The target is 4'-phosphopantetheinyl transferase from Nocardioides.

Target sequence: MEREQLRALADAVFREEVGAVVVARLCPRCASGGHGRPVVRVASGRAPAVSVSYAPGLIAVAWSHEGPVGVDVEAAGPPVDGIDRREWTEVEAAFKAGGAVPLSALALPPAYVGTLAGGDDAQWRIAGPGAEPS

Starting nanobody, numbered sequentially along its chain: QVQLQESGGGLVQAGGSLRLSCAASGRTDSIDLYGWFRQAPGKEREFVAAIFVENGVTNYADSVKGRFTISRDNAKNTVYLQMNSLKPEDTAVYYCAARDEDGGGSRFDYWGQGTQVTVSS

Backbone model:
């Protein structure tokens, strides 16, 4: 599944689970052709902290109303450059959350590994063809 | 294009210390992550430490936690690895690596030539 289709699924999760009205990128078109950090707005109150991660066929979305949050997912497989993929999702999730927050392994389908960084209120969802139960 | 140049390797007694440096030059504006890796003869390259440029968050392999410290000097565009309490099993070629900001990957895009660290017992 292409990254553009996964972005649309992430936007839908934000609308349905978070009540986010708008998700915008920082520029009218991303100059790199890559991605912008998601920016969310809610109808009232302050927008929660959010984090998004992509893997082949899968999008993971996390949010928290009480503190920072980070999420990272990767396709399961052998180490890359000596890095265990599951352990690297811990590094990335912690970075996205801005440092020392609790880490939790995500319960994902076997083709994927992932980590959530955030406090007890942090919530997450996955979407895409890789999220389908077998 | 980014060039990475390591220095500071050498021979040291077990229990000793070394500080490695990695000077980054070229178009470094898009680099979001620097790391140190090492490779001993006959072994696969392994992760040692990483530092994120944006917020200074660090991560270490279990084998070096408490002994090694990665740091970065923003003004000099230089990354350091302070290695204390060195052990013979730390003997390896140490590589500096950098990741271009492109999202989501565990791959590093640029690599230095490596510097040899030898710890004698």

Nothing here is measured in the lab: every structure is predicted, and every effect is judged by a computed interface score.

## Trial 1

What do L33V in CDR1, V53P in CDR2 and S106P in CDR3 do to the starting nanobody?

Result: The variant ranks higher and becomes the incumbent. S106 only grazes target V80, whereas P106 packs against target V80, I83 and W88. Nearby, the binder's G105 backbone gains a hydrogen bond to W88, and its F108 reaches I83. V33 loosens its contact with W88, and P53 just brushes target R29. A rigid, nonpolar proline plausibly suits this hydrophobic patch, though its effect is not isolated.

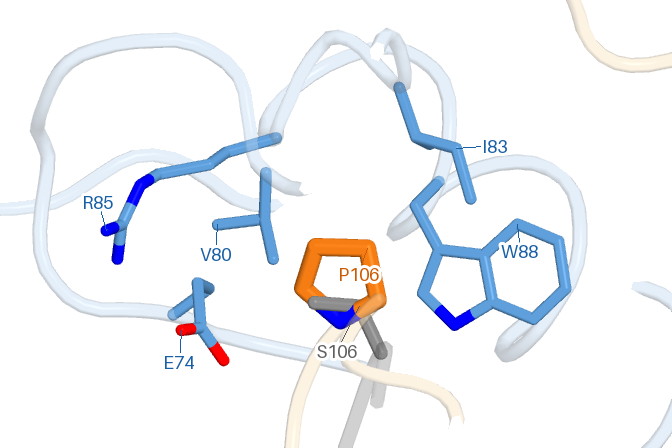
S106P near target V80, I83 and W88, with the old side chain gray, the new one orange and target residues blue. Here and below, any dashes link polar atoms that lie close in one sampled model; the description keeps to bonds found in a majority of the models.

## Trial 2

How does the incumbent respond to S30E in CDR1 with R99L, E101Q and P106S in CDR3?

Result: It falls far lower, with no reliable pose predicted. In the incumbent, R99 and E101 form salt bridges with target E92 and R29, and S30 lies at the edge of R29. Removing both charges along with the proline's packing may be too much at once.

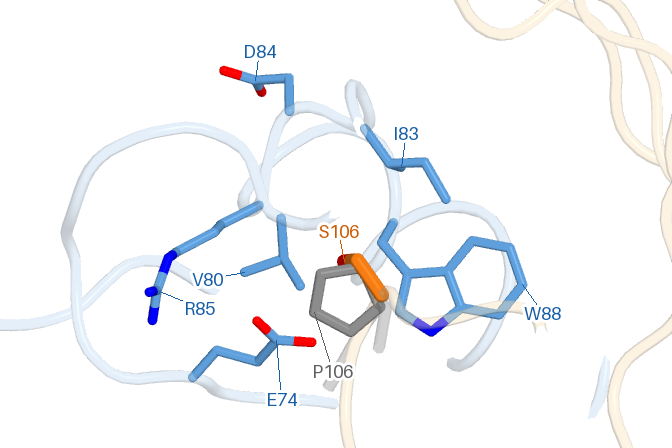
P106S beside target V80, I83 and W88.

## Trial 3

What follows from D32H in CDR1 plus D102T, G103S and G105S in CDR3?

Result: This design is superior by the score, and all four mutations carry forward. D32 merely skims target R29, but H32 hydrogen-bonds to target E92 and packs against E92 and F95. Histidine offers both a donor for the carboxylate and a ring for the aromatic neighbor, making it the likeliest contributor. Positions 102 and 103 have no lasting contact before or after, and 105 loses its backbone bond to target W88.

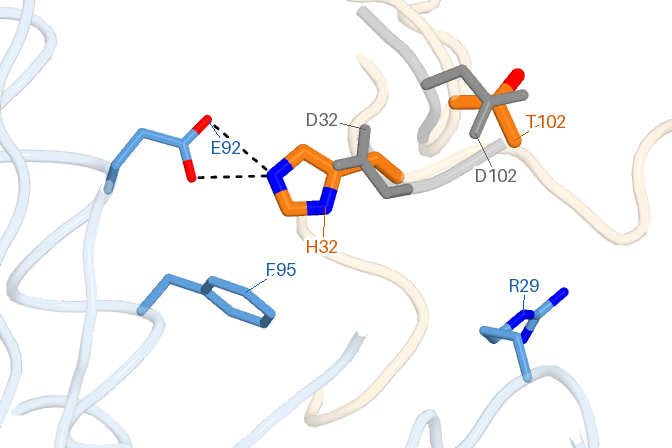
D32H and D102T with target R29, E92 and F95.

## Trial 4

What happens with D29S in CDR1 and E54D and N55S in CDR2?

Result: The variant ranks far lower, and the prediction settles on no trustworthy pose. In the incumbent, D29 makes a backbone hydrogen bond to target R29, E54 rests against target P28 and F95, and N55 both packs on F95 and bonds to its backbone. The shorter CDR2 side chains may not reach these partners.

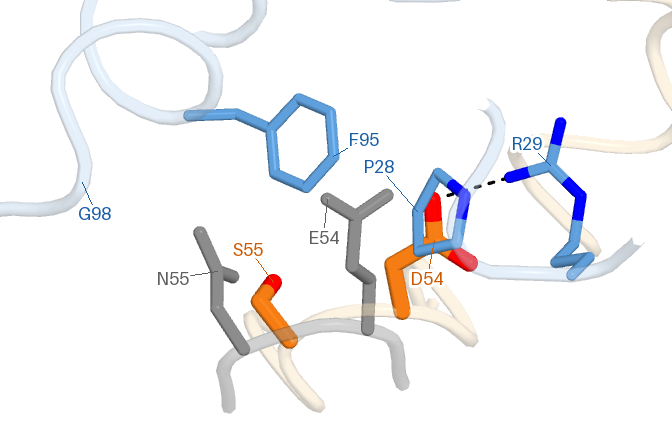
E54D and N55S near target P28, R29 and F95.

## Trial 5

Where do D29F and V33A in CDR1, with P53V in CDR2, place the design?

Result: It is far inferior by the score. F29 keeps the backbone bond to target R29, which needs no particular side chain. However, A33 loses the packing that V33 now makes with target W88, and V53 gives up proline's faint touch on R29. Alanine is probably too small here, and losing proline may also loosen CDR2.

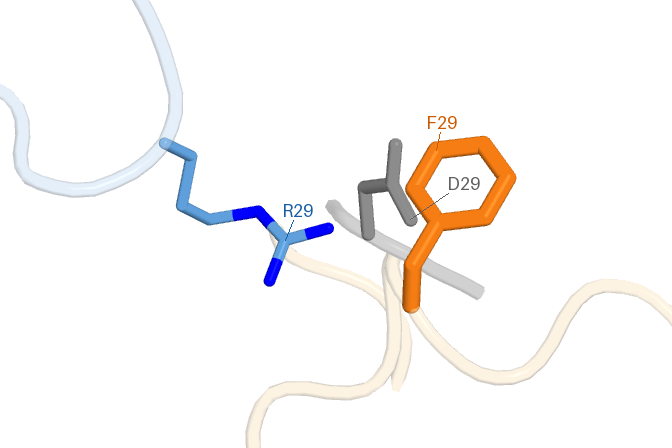
D29F next to target R29.

## Trial 6

What comes of S30T in CDR1, F52Y and N59D in CDR2, and P106A in CDR3?

Result: The ranking drops steeply, and no dependable pose emerges. The incumbent's F52 lies against target V91, E92 and F95, with N59 on V91, P106 on V80 and S30 barely reaching R29. An added hydroxyl and a new charge may be poorly tolerated around nonpolar V91, though this is only an inference.

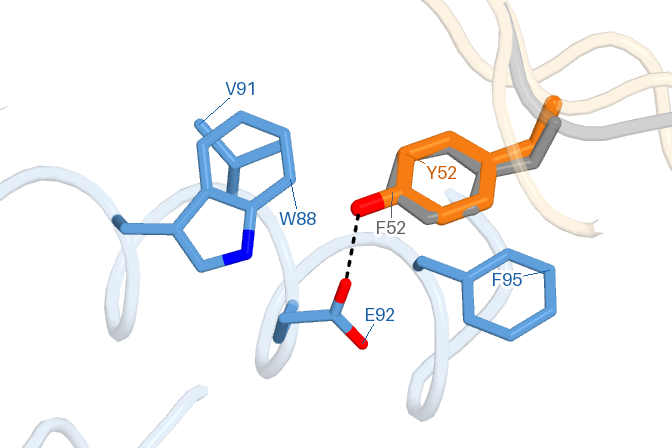
F52Y among target W88, V91, E92 and F95.

## Trial 7

How do three CDR2 mutations, F52P, V57L and N59I, fare together?

Result: They rank far below the incumbent. The pose shifts, and P52 keeps only target V91 of phenylalanine's three partners. Position 57 trades target F95, G98 and G99 for E90, while I59 stays on V91. Framework F47 also leaves target W88. The F52 ring and V57 may help seat CDR2 around F95.

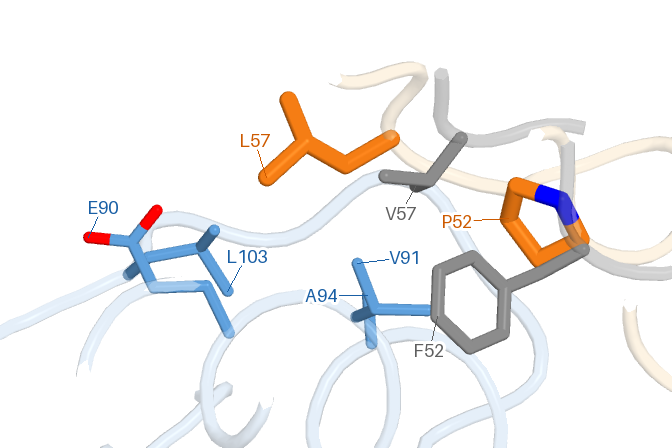
V57L and F52P near target E90, V91 and A94, with the old binder laid onto the new pose.

## Trial 8

What is the effect of D29L in CDR1, A50S in CDR2 and R107L in CDR3?

Result: The variant is inferior by the score. L29 preserves the backbone bond to target R29, and S50 adds a glancing contact with target V91 to the one with W88. L107 packs on target V80, which arginine only grazes, but no longer brushes D81. These small changes do not clearly explain the decline, although a positive charge near acidic D81 may matter.

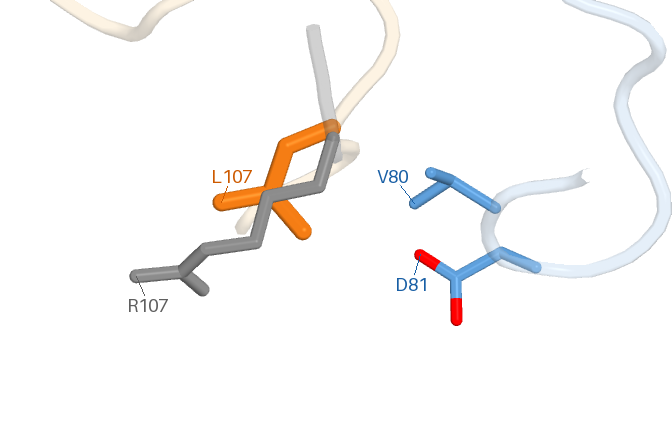
R107L beside target V80 and D81.

## Trial 9

What if V33F in CDR1 accompanies F52S in CDR2 and P106N in CDR3?

Result: The design lands much lower. F33 extends from target W88 to V91 and F95, while S52 retains only F95. N106 replaces proline's packing on target V80 with faint contacts to V80 and D81. Binder R107 gains bonds to target E74 and D81, but the R99 salt bridge to target E92 and the F47 contact with W88 disappear. The new contacts apparently do not compensate.

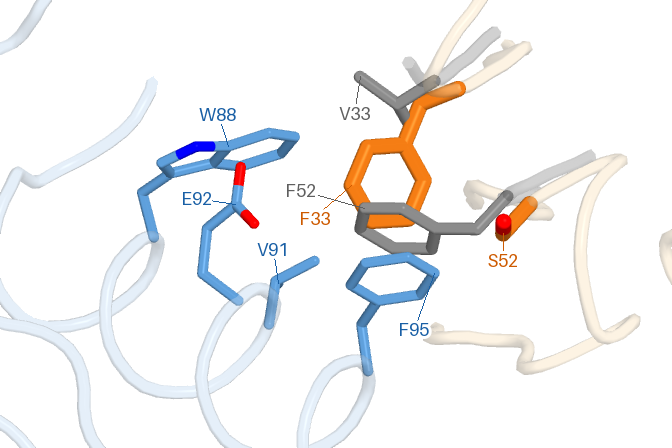
V33F and F52S facing target W88, V91, E92 and F95.

## Trial 10

How do D29N and S30G in CDR1, P53R in CDR2 and F108L in CDR3 compare with the incumbent?

Result: They are far inferior by the score, leaving the pose uncertain. The incumbent's D29, S30 and P53 all border target R29, so removing an acid and adding an arginine could create repulsion. F108 packs against target I83 and W88 and makes a backbone bond to D81, and leucine may fill that space less well.

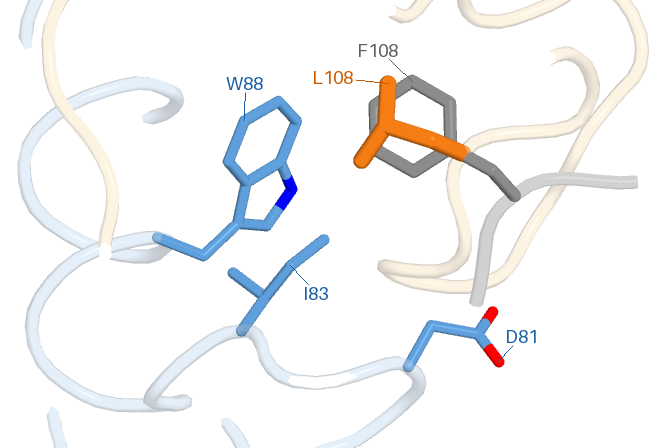
F108L with target D81, I83 and W88.

## Trial 11

What do R99K, G104R and D109N, all in CDR3, bring?

Result: The variant ranks higher, making it the new incumbent. K99 gives up arginine's salt bridge to target E92, so that bridge is dispensable here. Positions 104 and 109 make no stable contact before or after. Elsewhere, binder E54 gains a salt bridge to target R29, and S105 a hydrogen bond to target E74. The benefit seems indirect, perhaps through loop shape or a more positive CDR3 near the target's acids.

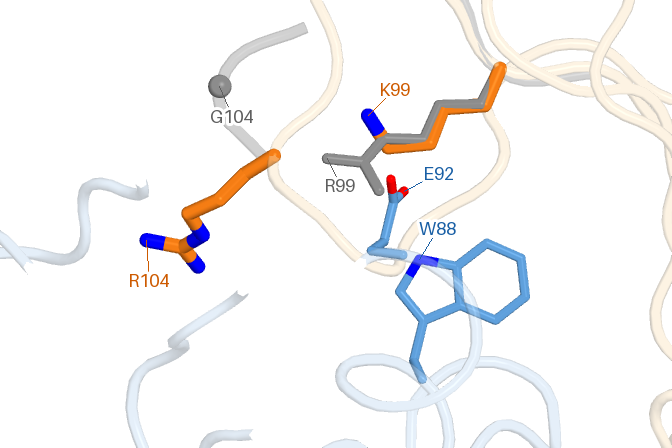
R99K and G104R with target W88 and E92.

## Trial 12

Where does F52N in CDR2, joined by R107K and F108L in CDR3, leave the design?

Result: It sits far lower in the ranking. N52 holds target F95 but loses V91 and E92. K107 stays on target V80 without the salt bridge that R107 now makes to D81, and L108 keeps target W88 but not I83. The pose moves, and binder H32 stops packing against E92 and F95. Both phenylalanines may help hold the binder's orientation.

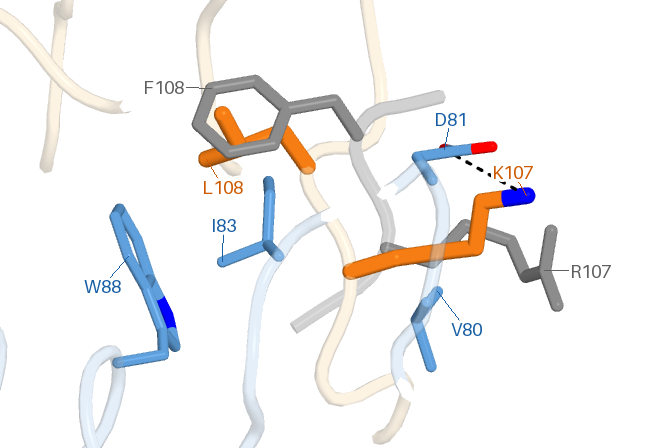
F108L and R107K near target V80, D81, I83 and W88.

## Trial 13

What happens when CDR1 takes D29G, I31V and V33F?

Result: By the score, this design is much inferior. Positions 29 and 31 still skim target R29, and F33 packs on target W88 as valine does. The losses lie elsewhere: binder H32 packing on target E92, the S105 bond to target E74, and P106 packing on target I83. The bulkier ring may crowd its neighbors, or glycine may loosen the loop.

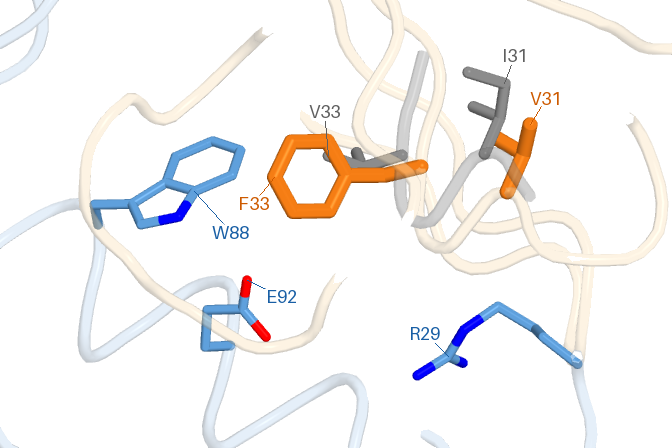
V33F and I31V with target R29, W88 and E92.

## Trial 14

How does D29F in CDR1 combine with D100L and S105G in CDR3?

Result: The combination ranks far lower. F29 loses a light touch on target R29, while L100 packs against it where aspartate has no lasting contact. G105, lacking a hydroxyl, exchanges the hydrogen bond to target E74 for weak contacts. Binder H32 also loses its bond to target E92 and its packing on E92 and F95. Nonpolar contact with R29 seems a poor trade for these interactions.

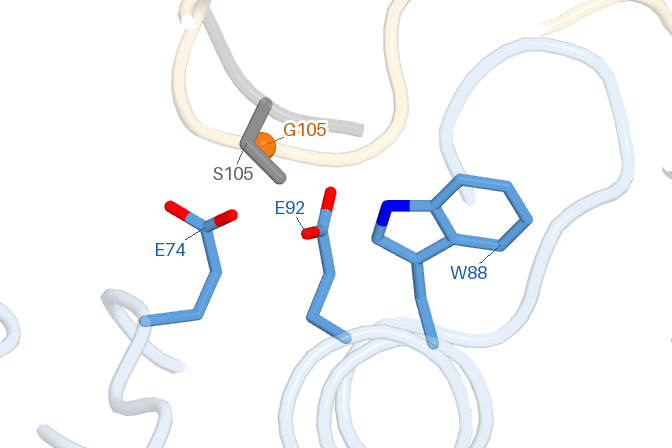
S105G near target E74, W88 and E92.

## Trial 15

What results from D29N in CDR1 with R107I and F108W in CDR3?

Result: The incumbent remains superior by the score. N29 grazes target R29 as before. W108 keeps target I83 and W88 and adds packing and a backbone bond to D81. I107 retains target V80 but cannot form the D81 salt bridge, and binder P106 loses target I83 and R85. The missing charge or crowding by tryptophan could account for the drop.

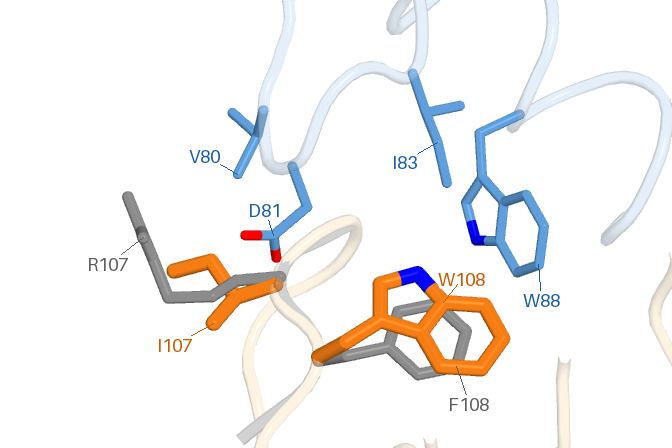
F108W and R107I beside target V80, D81, I83 and W88.

## Trial 16

How does the design fare with H32Q in CDR1 and F52I and E54M in CDR2?

Result: It ranks much lower, and no pose is predicted with confidence. The incumbent's H32, F52 and E54 all pack around target F95, with H32 also bonding to target E92 and E54 pairing with target R29. Removing two rings and a charge probably dismantles this cluster.

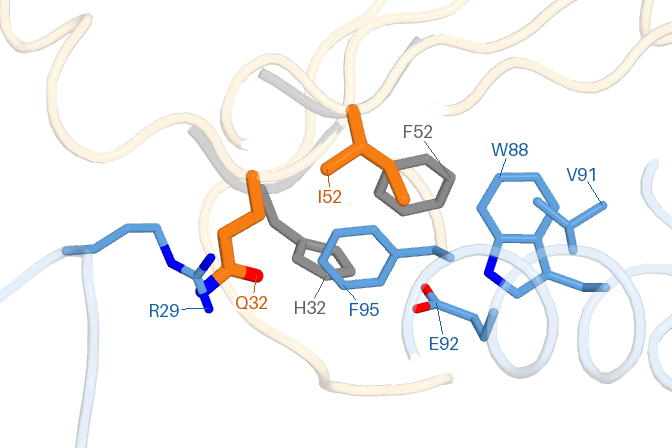
F52I and H32Q near target V91, E92 and F95, with the variant laid onto the earlier design's pose.

## What the predictions favor

The best design comes from trial 11. It carries the mutations of trials 1, 3 and 11, ranks far higher than the start, and has a confidently predicted interface.

Final sequence: QVQLQESGGGLVQAGGSLRLSCAASGRTDSIHVYGWFRQAPGKEREFVAAIFPENGVTNYADSVKGRFTISRDNAKNTVYLQMNSLKPEDTAVYYCAAKDETSRSPRFNYWGQGTQVTVSS

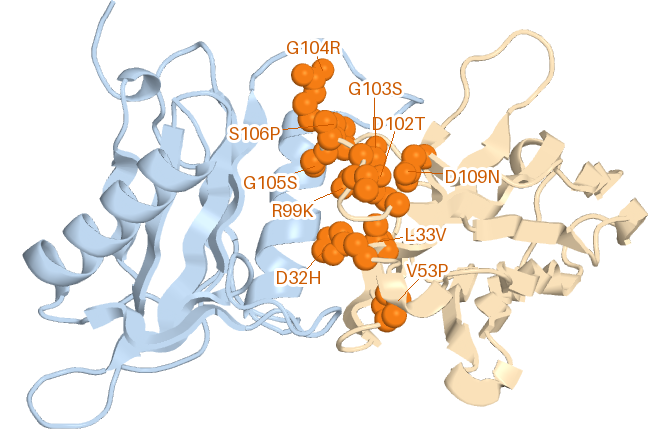
The whole final complex, with the target pale blue, the binder pale orange and side chains that differ from the start as orange spheres.

Because every trial combines mutations, the preferences at single positions are inferences. The predictions favor nonpolar cover for two target patches. On the helical surface of V91, E92 and F95, they favor rings at binder H32 and F52, supported by N55, V57 and N59. Around target V80, I83 and W88, they favor compact V33, rigid P106 and aromatic F108, alongside framework F37 and F47.

The target's charges call for complementary partners: acidic binder E54 and E101 for R29, basic R107 for D81, and hydrogen-bond donors H32 for E92 and S105 for E74.

Avoid replacing F52, since every variant that does so ranks far lower. The predictions also disfavor variants that shrink or enlarge V33, replace P106 or F108, swap out R107 even for lysine, or remove the binder's acids near target R29.